Designing a minibinder against an archaeal GYD domain-containing protein

Target sequence: MHFVTLIRFKKKLTKEDVDRTDRIIRENPSVKVREMLWTFGHYDGILVAEAPDAETYLKFILQFTDYLSTETLAAFPREQALKLAGLR

Starting binder sequence: SSALEEAIIAVKNFLRERGIRVDHLTPKEAKKVEREIYQALKKEFSDEDLQAIFQQIDAVVASQ

Backbone model:
């Protein structure tokens, strides 16, 4: 399953927070991070990932919530959505 | 992490520390803020990396 998570910092981000984020991603290989972007505007970052199911992804995201505010969307790649709709 | 990623984090921390929301800035305010960021960070980061970030800030401001 594909997920898009929109991120806002809850606090000033430290080197330790960045290192912790990298460690959590490394330690949860069942979540495949496809894209991670720093953004300017209402959100601070976007995470595009795949996981086997929503429970696995939620357990992964909950490890960040003491320093990141998160909003998660379930998603389809555009080509997959077109095939399901019979347009490919 | 890249040098650009470290610059992005530093700029975000600068903005947060001052309570600045990029999506709430006028074009004039954005240019003023970018000058302040440049003066604060020019010794730590390249002009290329800071200018790339300012272009992204400008794009957000213009889209409002």
């Amino acid at each position: 399953m594909h997920f898009v998570t929109l991120i806002r910092f809850k606090k000033k981000l430290t080197k330790e927070d960045v290192d912790r984020t990298d460690r959590i991603i490394r330690e949860n290989p069942s979540v495949k991070v496809r894209e991670m972007l720093w953004t300017f505007g209402h959100y601070d970052g976007i995470l595009v990932a795949e996981a086997p199911d929503a429970e696995t992804y939620l357990k992964f995201i909950l490890q960040f919530t003491d320093y990141l505010s998160t909003e998660t969307l379930a998603a389809f790649p555009r080509e997959q959505a077109l095939k399901l709709a019979g347009l490919r | 992490s890249s040098a650009l990623e470290e610059a992005i984090i530093a700029v975000k921390n600068f903005l947060r520390e001052r309570g600045i929301r990029v999506d709430h800035l006028t074009p004039k305010e954005a240019k003023k803020v970018e000058r302040e960021i440049y003066q604060a960070l020019k010794k730590e980061f390249s002009d290329e990396d800071l200018q790339a970030i300012f272009q992204q800030i400008d794009a957000v401001v213009a889209s409002q």

All structures and outcomes here come from computation, and none has been measured.

1. Binder Lys12, in the first helix, lies against the target's Phe9, Trp38 and Phe40, forms a salt bridge with Asp44, and hydrogen-bonds to the Thr39 and Asp44 backbone. What does Lys12 to Val do? Predicted affinity falls, and the starting design remains the reference. The variant has no reliable pose, but valine is probably too short to fill the site, and it cannot make lysine's polar bonds.

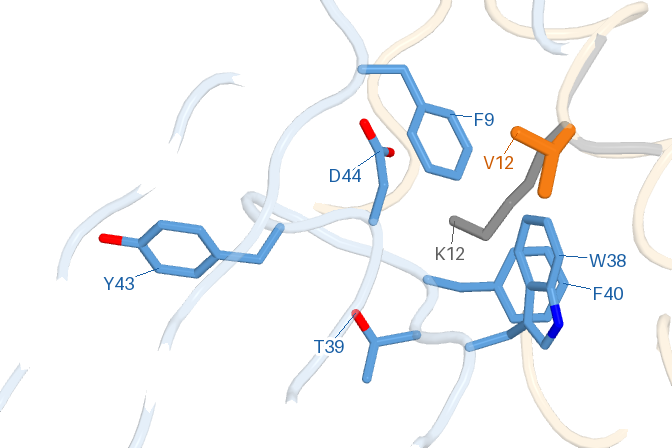
Binder Lys12 to Val near target Phe9, Trp38, Phe40 and Asp44, with the old side chain gray, the new one orange and target residues blue. The close-ups each come from a single predicted structure, whose polar contacts are dashed; the text counts only contacts that most of the models share.

2. What if binder Lys12, the partner of target Asp44, goes to Arg, while loop residue Asp23, which touches target Gly41, goes to Asn? The pair is predicted to be severely damaging and is dropped. No dependable pose emerges. Arginine keeps the charge, though its broad tip may fit poorly among the target's rings; the two changes are not separated here.

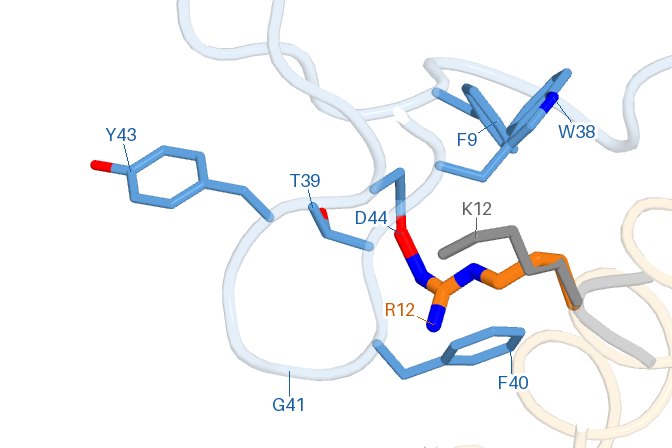
Binder Lys12 to Arg near target Phe9, Trp38, Phe40 and Asp44.

3. Binder Ala3 has no steady target contact, whereas Lys12 has both aromatic and charged neighbors. How do Ala3 to Glu and Lys12 to Leu fare together? Predicted affinity rises, and this variant becomes the reference. Leu12 packs against target Phe9, Trp38 and Phe40 without bonding to Asp44. Binder Val11 now meets Phe40, and binder Glu17 loses its salt bridge to target Lys12. Leucine plausibly suits the aromatic site and spares the cost of burying a charge, though Glu3, still out of contact, could contribute.

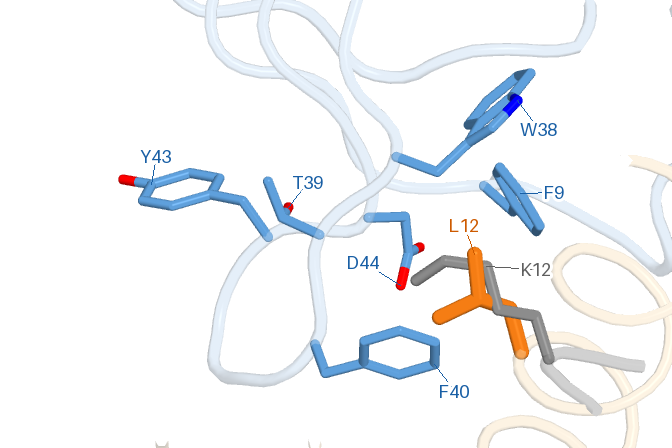
Binder Lys12 to Leu near target Phe9, Trp38, Phe40 and Asp44.

4. Binder Ile9 rests on target Leu13 and Trp38, and Ile53, in the third helix, on Phe40. What comes of Ile9 to Trp with Ile53 to Tyr? Predicted affinity falls sharply, so both isoleucines stay. The complex cannot be modelled with confidence, but either large ring might crowd a closely fitted surface.

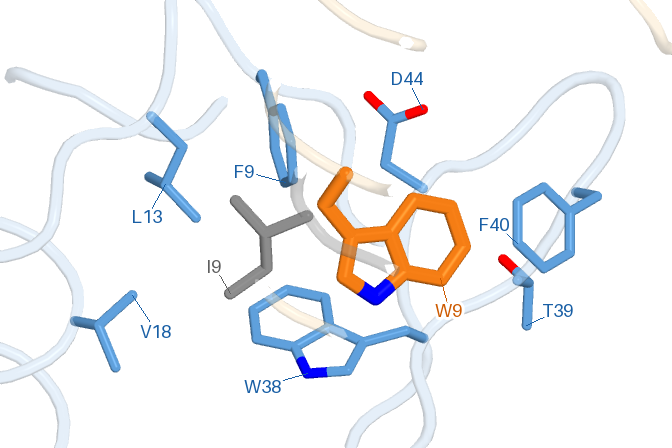
Binder Ile9 to Trp, overlaid on the reference pose, near target Leu13, Val18 and Trp38.

5. Binder Leu12 sits among the target's rings, and Arg16 touches target Lys11 while hydrogen-bonding to the Phe9 and Lys10 backbone. What follows from Leu12 to Lys with Arg16 to Tyr? The pair is predicted to be tolerated, with no clear gain, and the reference stands. Lysine regains its bonds to Thr39 and Asp44, while tyrosine lies along Phe9, Lys10 and Lys11 and bonds to the Lys10 backbone. The Glu17 salt bridge returns, but binder Ile9 leaves Leu13 and Val11 leaves Phe40. Gains and losses may cancel.

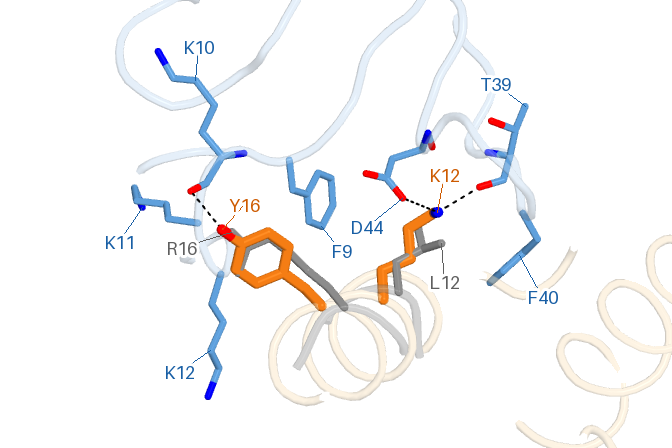
Binder Leu12 to Lys and Arg16 to Tyr near target Phe9, Lys10, Lys11, Phe40 and Asp44.

6. Binder Asp23 lies against target Gly41. What is the effect of Asp23 to Leu? The change is predicted to be damaging and is not kept. Leucine touches both Gly41 and His42, so wider contact need not help. A small polar side chain probably suits this meeting of loops better.

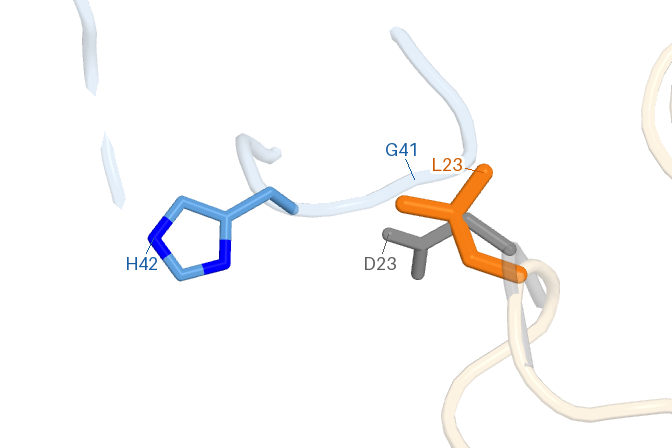
Binder Asp23 to Leu beside target Gly41 and His42.

7. Binder Glu17 only grazes target Lys12 in the reference. Does Glu17 to Leu matter? Predicted affinity falls, and glutamate stays. Leucine finds no steady partner. Even without a firm salt bridge, a negative charge may be useful near the target's run of Lys10, Lys11 and Lys12.

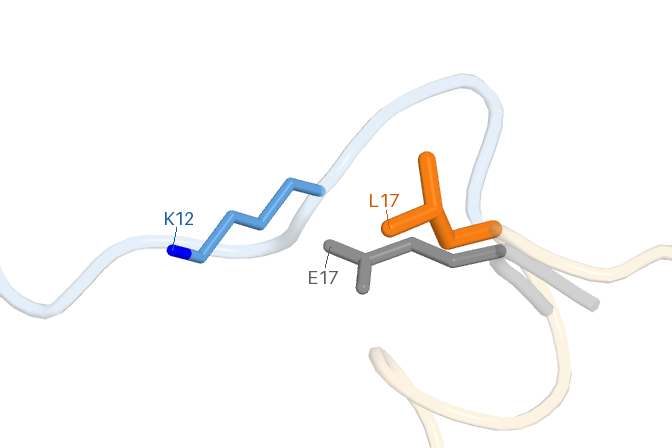
Binder Glu17 to Leu near target Lys12.

8. Binder Ile9 contacts target Leu13 and Trp38, and Ile53 contacts Phe40. What about Ile9 to Tyr with Ile53 to Ser? This combination is predicted to be very damaging and is discarded. Its pose is too uncertain to interpret. Tyrosine may be too bulky, or serine too small and polar to cover Phe40, or both.

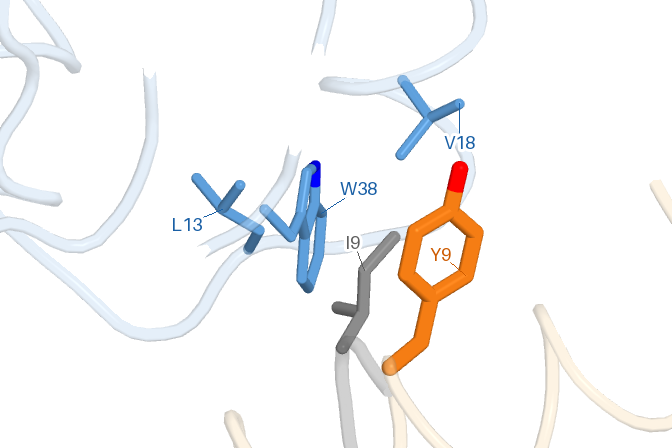
Binder Ile9 to Tyr near target Leu13, Val18 and Trp38.

9. Binder loop residue Arg21 hydrogen-bonds to target His42 but sits near the like charge of Arg8, while Ile53 leans on Phe40. Where do Arg21 to Ala and Ile53 to Gly lead? Predicted affinity falls, leaving the reference in place. Ala21 has no steady contact, and Gly53 hardly reaches Phe40. Binder Arg16 shifts from target Lys11 to His42 and Asp44, Asn13 settles on Leu13, and Val11 loses Phe40. Any relief of repulsion seems outweighed by lost contacts, and glycine may also loosen the helix.

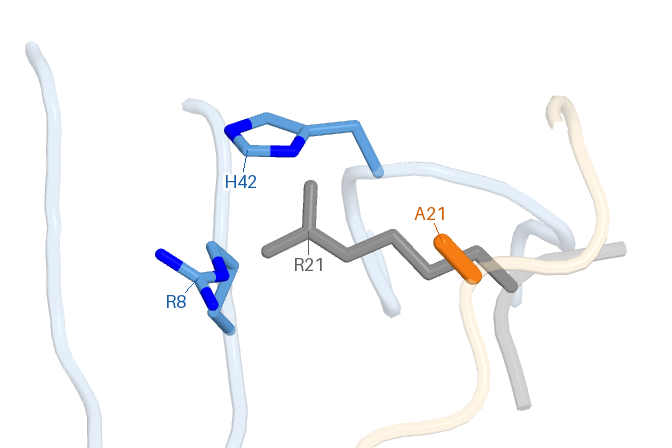
Binder Arg21 to Ala near target Arg8 and His42.

10. Binder Val60, in the third helix, also touches target Phe40. How does Val60 to Ile fare? It is predicted to be damaging, so valine is retained. Isoleucine still meets Phe40 and binder Leu15 joins it, but binder Gln56 and Ile57 lose the ring. The added methyl group probably disturbs how its neighbors fit.

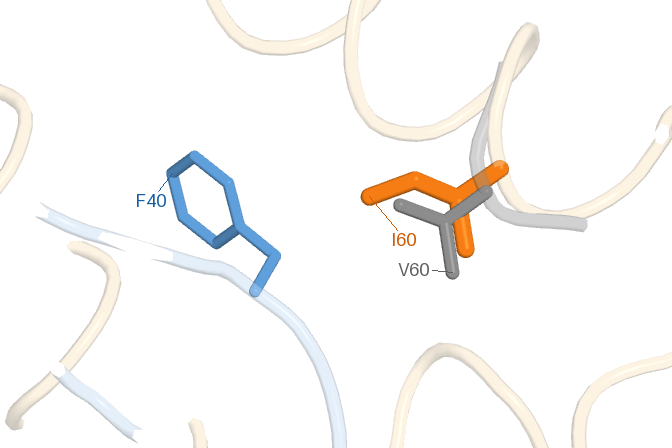
Binder Val60 to Ile beside target Phe40.

11. Neither binder Arg35, in the second helix, nor Ser63, near the chain's end, holds a target contact. What do Arg35 to Lys and Ser63 to Met bring? Predicted affinity is about level, and neither is adopted. Both new residues also stay clear of the target, which likely explains the indifference.

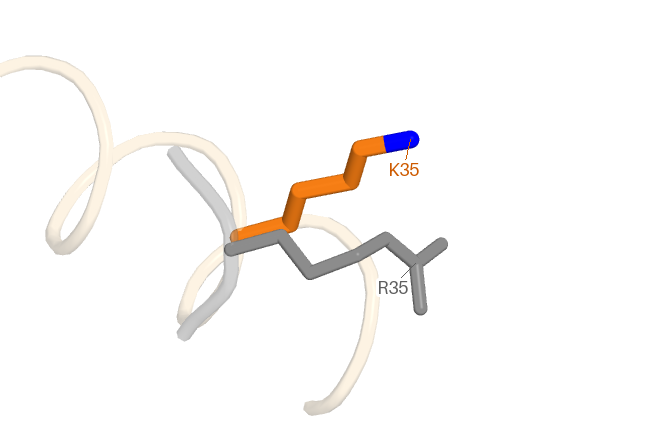
Binder Arg35 to Lys, with no target residue close enough to draw.

12. Binder Gln56 lies against target Phe40. What happens with Gln56 to Asn? The change is predicted to be tolerated but brings no advantage, so the reference holds. The shorter amide still reaches Phe40, suggesting some freedom of length here.

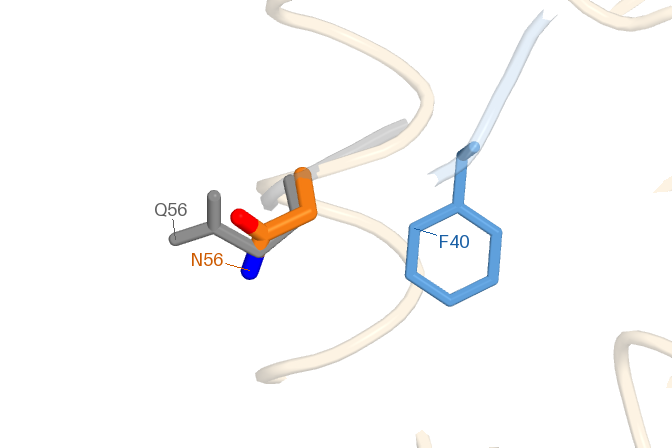
Binder Gln56 to Asn beside target Phe40.

13. Binder Leu12 nestles against target Phe9, Trp38 and Phe40, and Glu17 brushes target Lys12. What results from Leu12 to Met with Glu17 to Ala? Predicted affinity falls steeply, and both are set aside. Methionine keeps the aromatic contacts and extends to Asp44, while alanine makes no steady contact. Binder Leu15 gains Phe40, and Arg16 leans on Lys10. The contacts do not explain so large a drop, though removing Glu17 was also costly in variant 7.

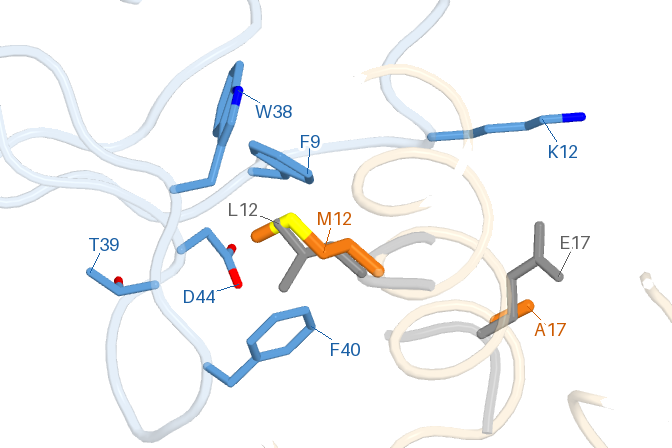
Binder Leu12 to Met and Glu17 to Ala near target Phe9, Lys12, Trp38, Phe40 and Asp44.

14. Binder Arg16 bonds to the target's backbone at Phe9 and Lys10 and touches Lys11. What does Arg16 to Phe do alone? It is predicted to be advantageous and gives the new reference. The hydrogen bonds go, but the ring lies along target Phe9, Lys10, Lys11 and Lys12, and binder Glu17 now packs and forms a salt bridge with target Lys12. The ring probably covers the lysines' hydrocarbon stems while removing a positive charge from a positive patch.

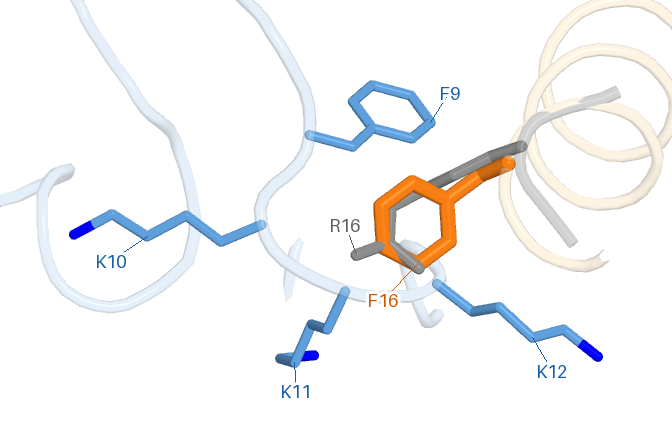
Binder Arg16 to Phe beside target Phe9, Lys10, Lys11 and Lys12.

15. Binder Leu12 occupies the aromatic site, and Phe16 spans target Phe9 through Lys12. How do Leu12 to Lys and Phe16 to Ile combine? They are predicted to be heavily damaging, and the reference is unchanged. Lysine bonds to Thr39 and Asp44 but misses Trp38, and isoleucine misses Lys10. Binder Val11 and Gln56 lose Phe40, and Glu17 stops packing against target Lys12. Since lysine was tolerated alongside Tyr16, losing the ring at position 16 may be much of the cost.

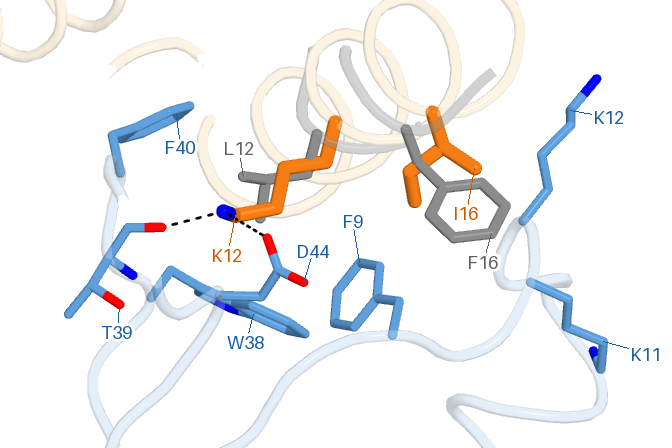
Binder Leu12 to Lys and Phe16 to Ile near target Phe9, Lys11, Lys12, Trp38, Phe40 and Asp44.

16. Binder Asp23 now touches target Gly41 and His42 and bonds to the His42 backbone, while Gln56 contacts Phe40. What of Asp23 to Asn with Gln56 to Arg? Predicted affinity rises, and both are kept. Each new residue retains its predecessor's contacts. Binder Arg21 gains bonds to the Gly41 and His42 backbone, while Val60 leaves Phe40 and Glu17 loses its packing on target Lys12. A neutral Asn23 may free Arg21, or Arg56 may favor the Phe40 ring; neither is isolated. Asn23's success here points toward Arg12 as the trouble in variant 2.

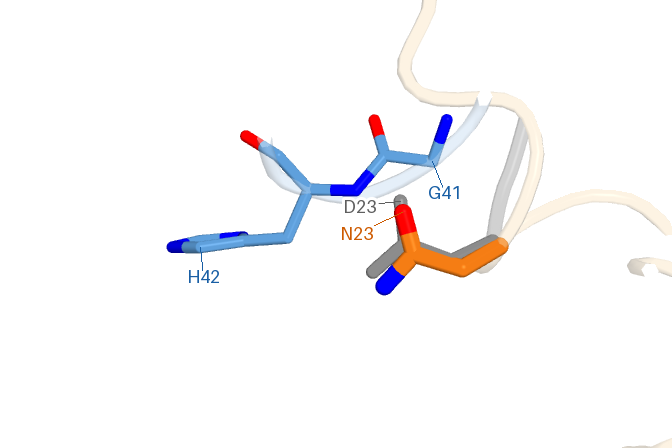
Binder Asp23 to Asn beside target Gly41 and His42.

Variant 16 is the best design, with a confidently modelled interface and predicted affinity far above the start. It carries Ala3 to Glu, Lys12 to Leu, Arg16 to Phe, Asp23 to Asn and Gln56 to Arg.

Final binder sequence: SSELEEAIIAVLNFLFERGIRVNHLTPKEAKKVEREIYQALKKEFSDEDLQAIFQRIDAVVASQ

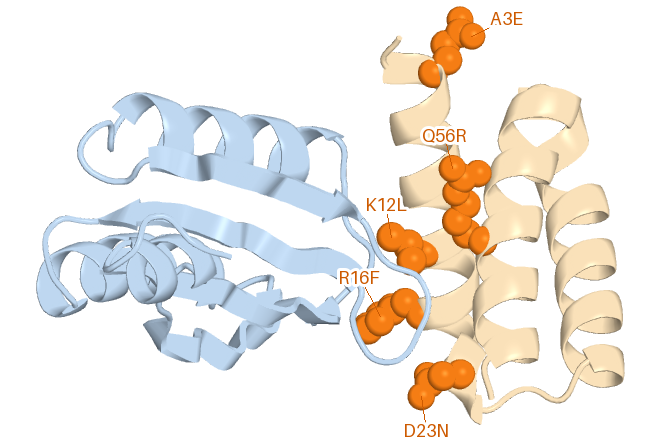
The final complex, with the target pale blue, the binder pale orange and side chains that differ from the start as orange spheres.

The predictions favor a binder that fits closely around the target's Phe9, Trp38 and Phe40. Leucine at binder position 12 meets all three. Binder Glu5, Ile8 and Ile9 cover Trp38, with Glu5 adding a hydrogen bond, while Ile8, Val11, Ile53, Arg56 and Ile57 surround Phe40. Along the target's lysine loop, they favor an aromatic ring at binder position 16 and a negative charge at 17, with Asn13 bonding to the target's Leu13 backbone. Near target Gly41 and His42, they favor hydrogen-bonding residues such as binder Arg21 and Asn23, with Arg21 also pairing with target Asp44.

The predictions disfavor valine at binder position 12, leucine at 17 or 23, and isoleucine at 60. Arginine or methionine at 12, isoleucine at 16, large rings at 9 and replacements for Ile53 also call for caution, although each was tried only alongside another change.